# Designing a nanobody against CutA

The target is the divalent-cation tolerance protein CutA from unclassified Candidatus Aminicenantes.

Target sequence: MTQSNRSPLKTSFSLVLTTVPDQATGESLAHLLLEKRAAACVTIIGGGESFFWWEGKVQKEKELVILIKTKKDNFNQLVELISRHHPYEVPEIIALPIEAGFQPYLEWIKNETSLLNE

Starting nanobody, numbered sequentially along the chain: QVQLQESGGGLVQPGGSLRLSCAASGFTVSTYTMGWFRQAPGKEREFVAASSALVGKTNYADSVKGRFTISTDNAKNTVYLQMNSLNSGDTAVYYCAAHRIGRKWGREPEDWSYWGQGTQVTVSS

Backbone model:
């Protein structure tokens, strides 16, 4: 019986997703997360449409997708900051592990999220 | 059968305070977004405040921030609106309302599935 390997290697970094209703909200959130050193980079992607059930109907909403590059350990801080400042009642806040990355970029994420929490 | 019953309206002087209550039956307030709207004579029904007890969040119209507080008592299945520093612009029929907890706050009346019959608040000297 051979010892099974773990799942693919994962870094100490995460890509966190949220969505926002407009550009101004996305920029406000991006500034907040960077100022708190909760994220190293926040990317805003336009042209999103979300479909979901609510109040007995399928809803369709235009949104922008927010990609947040950060340390895994920052997730709870992100949830607190985003949920408190997000205009939605239950915003999407989900994390994907970064499986691998260009090492200088990963080091940069670490450095930008390890500064004093001012 | 879902029912929302407001109470606590009345006549009050400017600067005064009033607490509205909304007793709910047919569903549990902790699983819905509970809110208050108001309608002044000749105006459209407007959003005042909302509370999502499950999520632990509240949302207020700008015109009432700092003066009004929404809260819930899950044991009594009741929602409250504490109104302080009332002025003549707060005169309206106040309606309790509910919608399912969702991604966005309901802001427009059509976003809300359940409504009370309203209670009159009149601010006059």

All structures and binding effects here are computed estimates that await experimental confirmation.

## The binder's CDR loops

Q: Is the binder change T33S, in CDR1, bad news for binding?

A: Yes, predicted binding suffers. T33 hydrogen-bonds to target E89 and packs against it. Serine lacks threonine's methyl group, but the variant cannot be docked reliably, so the cause is uncertain. The starting sequence remains the working design.

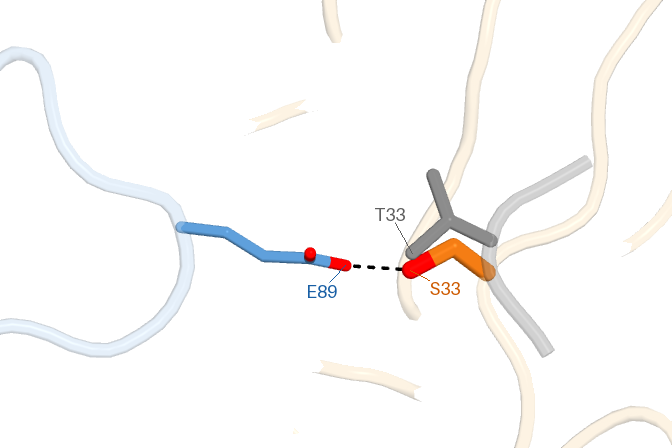
T33S beside target E89, with the old side chain gray, the new one orange and the target blue. Dashes in these pictures mark polar contacts in a single prediction; some don't hold up in repeat predictions, and the text doesn't count them.

Q: True or false: with K57R in CDR2, the binder binds less well than the working design.

A: False; it is predicted to bind about as well. K57 hydrogen-bonds to the backbone of target S83 and Y88. Arginine's broader tip also reaches the backbone of H86 and E89, but binder G102 loses its backbone bond to target V90, perhaps cancelling the gain. K57 stays.

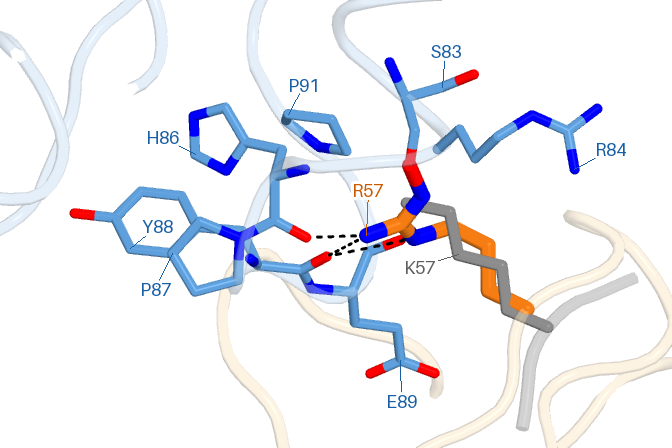
K57R near target S83, H86, Y88 and E89.

Q: What would you expect from S52R+K57H, both in CDR2?

A: Expect weaker binding. S52 hydrogen-bonds to and packs against target E89, while K57 reaches the target backbone. Arginine may be too large or histidine too short, but no dependable pose emerges to tell us. Both are dropped.

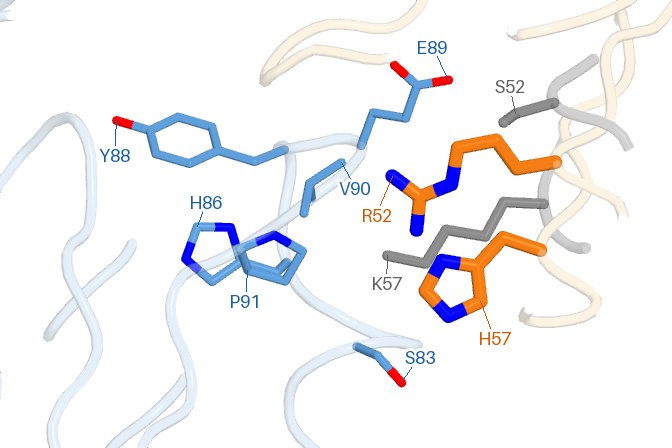
S52R+K57H near target S83, Y88 and E89.

Q: Does S52A+R103L enhance binding?

A: No, it reduces predicted binding and is discarded. Alanine lacks the hydroxyl that S52 offers target E89. Leucine cannot reproduce the salt bridge to target E63 made by R103, a CDR3 residue lying against target F52. Either loss could matter, and the new pose is uncertain.

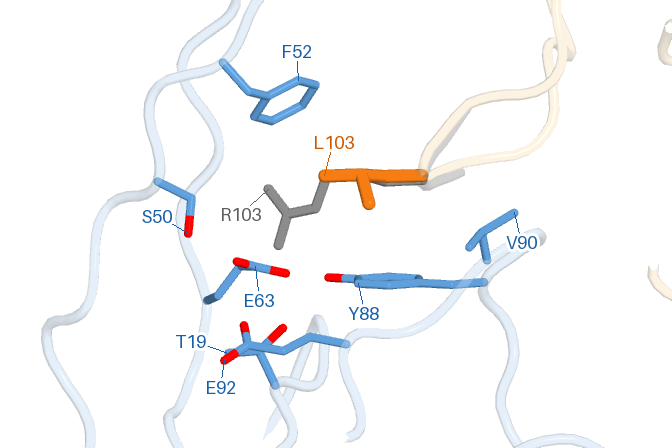
R103L near target F52, E63 and Y88.

Q: Consider T33I. Does it raise, lower or preserve binding?

A: It lowers predicted binding, so T33 stays. Isoleucine keeps threonine's branched shape but has no hydroxyl for target E89. That is a plausible cause, though the variant's placement is too doubtful to confirm it.

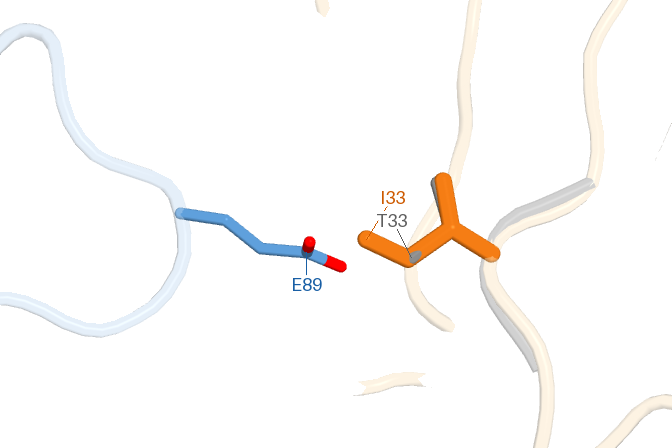
T33I beside target E89, overlaid on the earlier design's pose.

## Around the target's W54 and E89

Q: Is H99R+R103K, both in CDR3, bad news for binding?

A: No, predicted binding rises, and this becomes the working design. H99 packed against target W54, whereas R99 forms a salt bridge with target E89. K103 keeps arginine's contacts with target F52, E63, E89 and V90 and adds packing on Y88. Binder R100 lets go of target W54 and E55. The new charge pair is an appealing explanation, but neither change is tested alone.

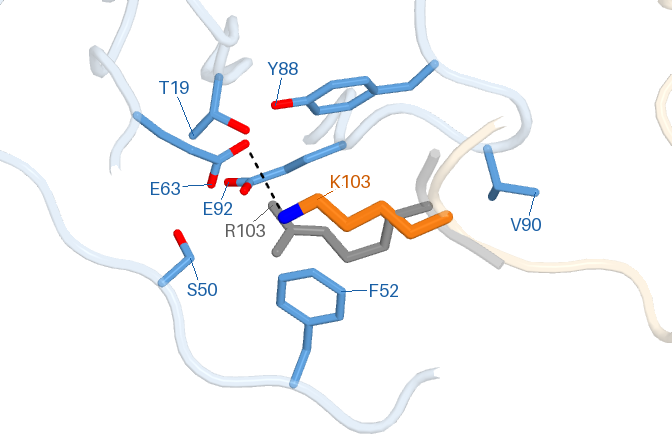
R103K near target F52, E63, Y88 and V90.

Q: True or false: with T33W+G106Q, the binder falls behind the working design.

A: True; it is predicted to bind far less well, and both are rejected. Tryptophan replaces the small hydroxyl partner of target E89 with a bulky ring. Glutamine adds a side chain where G106, in CDR3, only grazed target W54. Without a trustworthy pose, crowding at position 33 is only a guess.

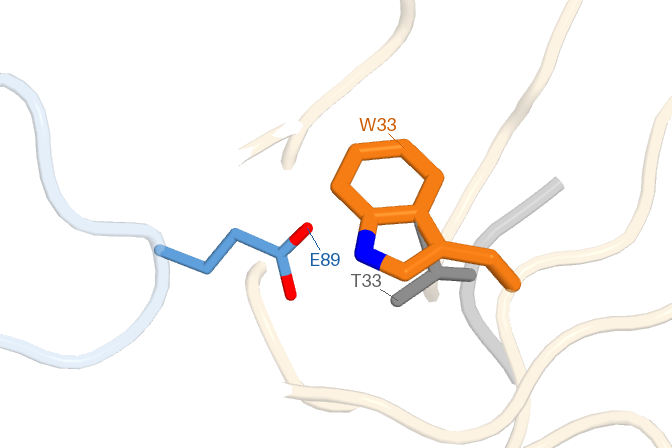
T33W beside target E89.

Q: What would you expect from G106Y?

A: Expect stronger binding. Tyrosine packs against target W54, which glycine hardly reached, and the meeting of two aromatic rings probably buries useful surface. Binder D111 also gains a hydrogen bond to W54, while binder K104 stops packing on target E61. Y106 joins the working design.

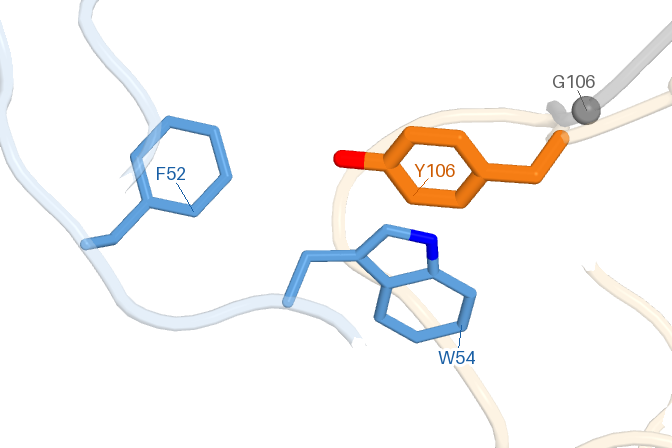
G106Y near target F52 and W54.

Q: Does G102D, in CDR3, enhance binding?

A: No, it sharply reduces predicted binding, so G102 stays. Aspartate keeps glycine's backbone hydrogen bond to target E89, bonds to the backbone of V90 and packs on W54, while binder D111 loses its bond to W54. These contacts hardly explain so large a drop. A negative charge near E89 may be costly, or the loop may need glycine's flexibility.

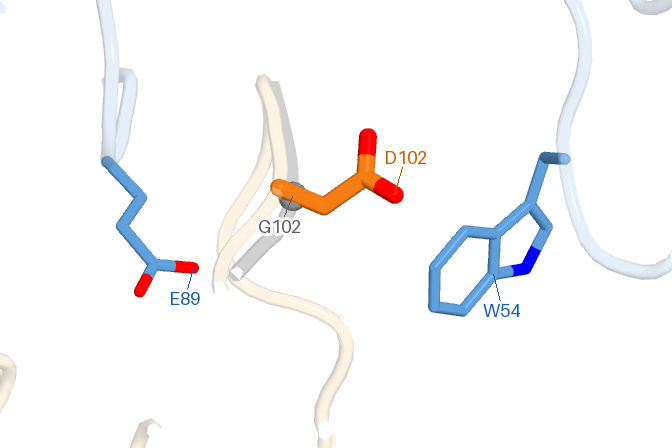
G102D near target W54 and E89.

Q: Consider S52K. Does it raise, lower or preserve binding?

A: It lowers predicted binding and is set aside. Lysine might seem a natural partner for target E89, yet it forms no salt bridge. It still packs there, but hydrogen-bonds to the backbone of E89. Serine's short reach apparently suits this spot better.

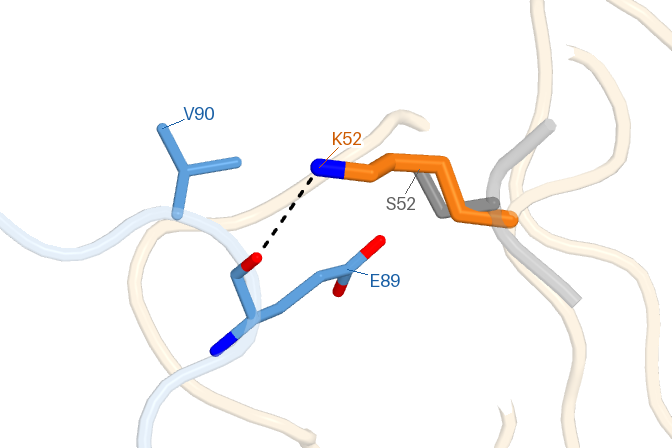
S52K near target E89 and V90.

Q: Is Y106W+D111Y, both in CDR3, bad news for binding?

A: Yes, predicted binding suffers, and neither is kept. Binder W106 packs on target W54 and Q59, and Y111 trades aspartate's hydrogen bond to W54 for packing. Binder R100 and K104 also gain packing, on target W54 and E61 respectively. More contact is not necessarily better, and the lost hydrogen bond may matter more.

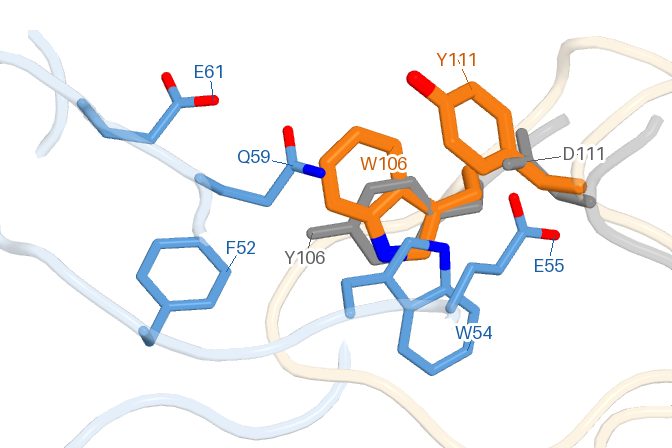
Y106W+D111Y near target W54 and Q59.

Q: True or false: with R99L+Y106I, the binder no longer matches the working design.

A: True; predicted binding is far weaker, and the pair is dropped. L99 packs on target W54, as R99 does in the working design, but cannot form the salt bridge to E89. I106 makes no lasting contact, and binder D111 loses its bond to W54. Regained packing of binder K104 on target E61 seems poor compensation.

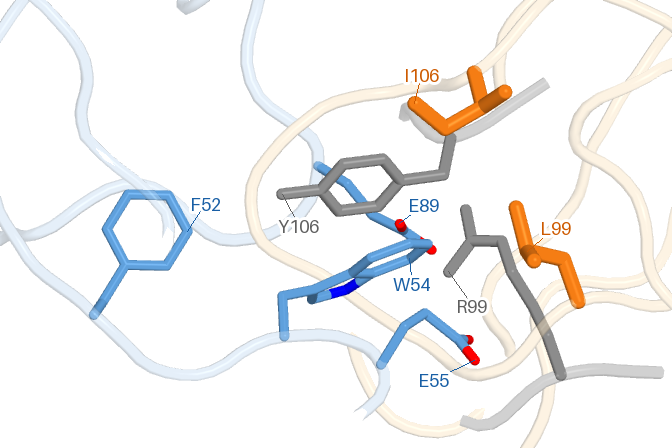
R99L+Y106I near target W54 and E89.

Q: What would you expect from T33S in the present working design?

A: Expect roughly unchanged binding. Serine keeps the hydrogen bond to target E89 and loses the packing. The same change hurt the starting design, so perhaps the altered CDR3 now makes the methyl group dispensable. With no clear gain, T33 stays.

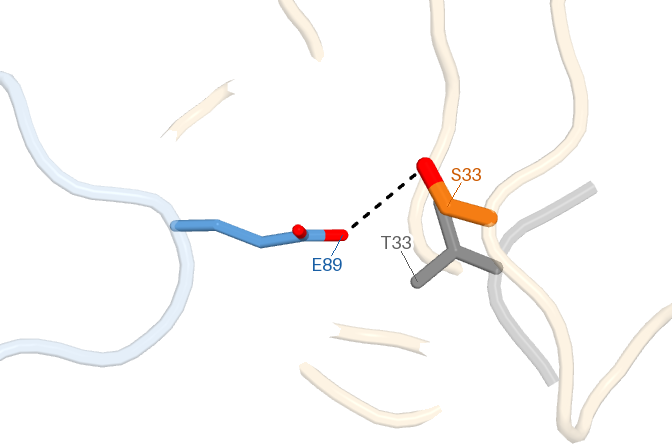
T33S beside target E89.

Q: Does Y106R+D111G enhance binding?

A: No, it reduces predicted binding and is not adopted. R106 packs on target W54 and E55 and forms a salt bridge with E55. G111 gives up the hydrogen bond to W54 and merely brushes E55. The new charge pair apparently cannot make up for losing the ring and the aspartate together.

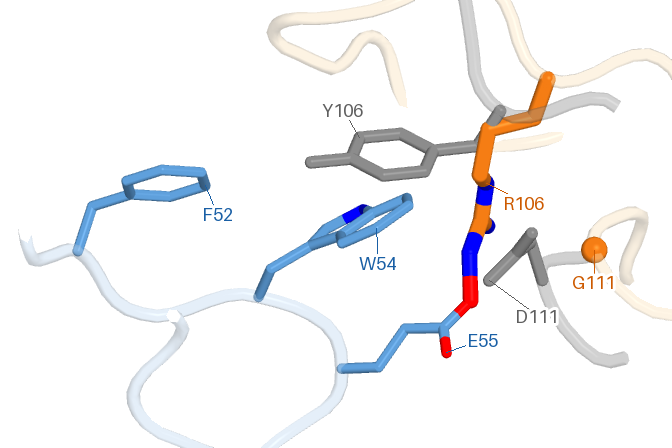
Y106R+D111G near target W54 and E55.

## Beside the target's E89 and V90

Q: Consider L54S+I101L. Does it raise, lower or preserve binding?

A: It raises predicted binding, and both enter the working design. In CDR3, I101 packed against target E89, whereas L101 packs against V90, a more natural partner for a hydrocarbon side chain. Binder position 54, in CDR2, has no persistent target contact before or after. That points toward L101, although an indirect effect of S54 remains possible.

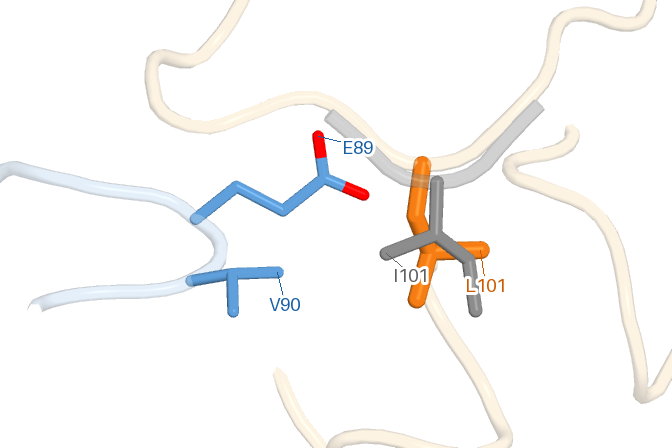
I101L near target E89 and V90.

Q: Is V55S+Y106T bad news for binding?

A: Yes, predicted binding suffers badly, and both are rejected. V55, in CDR2, only skimmed target E89 and V90, and serine gains a hydrogen bond to the backbone of E89. But T106 scarcely reaches target W54, and binder L101, G102 and W105 lose contacts with target V90, E89 and Y88 respectively. CDR3 appears to loosen, though either change could be responsible.

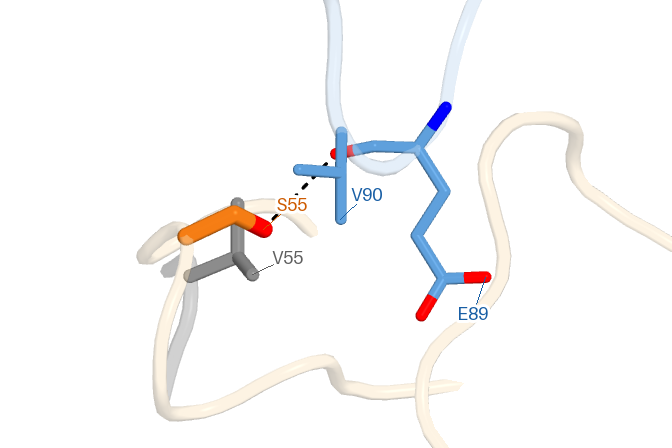
V55S near target E89 and V90.

## The whole interface

The best design carries L54S+H99R+I101L+R103K+G106Y and is predicted, with a confidently modelled interface, to bind far better than the start.

Final sequence: QVQLQESGGGLVQPGGSLRLSCAASGFTVSTYTMGWFRQAPGKEREFVAASSASVGKTNYADSVKGRFTISTDNAKNTVYLQMNSLNSGDTAVYYCAARRLGKKWYREPEDWSYWGQGTQVTVSS

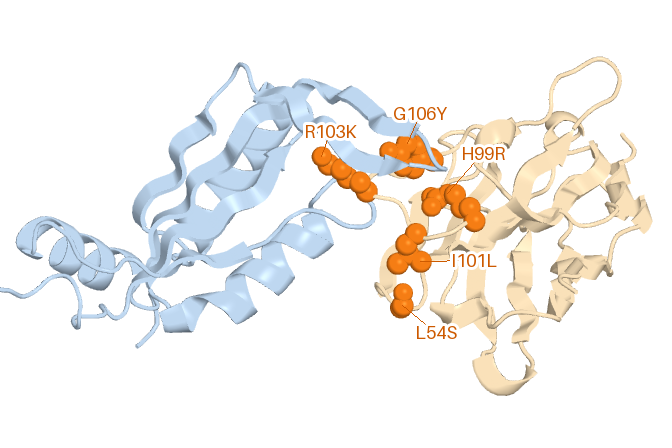
The final complex, with the target pale blue, the binder pale orange and the changed side chains as orange spheres.

The predictions favor a binder that surrounds target E89 with small hydroxyl side chains at positions 33 and 52 and arginine at 99. Binder G102 and K103 hold the target backbone at E89 and V90, with leucine at 101 against V90. Positive side chains at 103 and 104 pair with target E63 and E61, while lysine or arginine at 57 reaches the backbone around S83 and Y88. Binder W105 covers target Y88 and E89, and target W54 is best served by tyrosine at 106 with a hydrogen bond from D111.

They disfavor bulky residues at 33 or 52 and aspartate at 102. Combinations that remove the charge at 99 or 103, or replace Y106 or D111, also fare worse, even when they add contacts.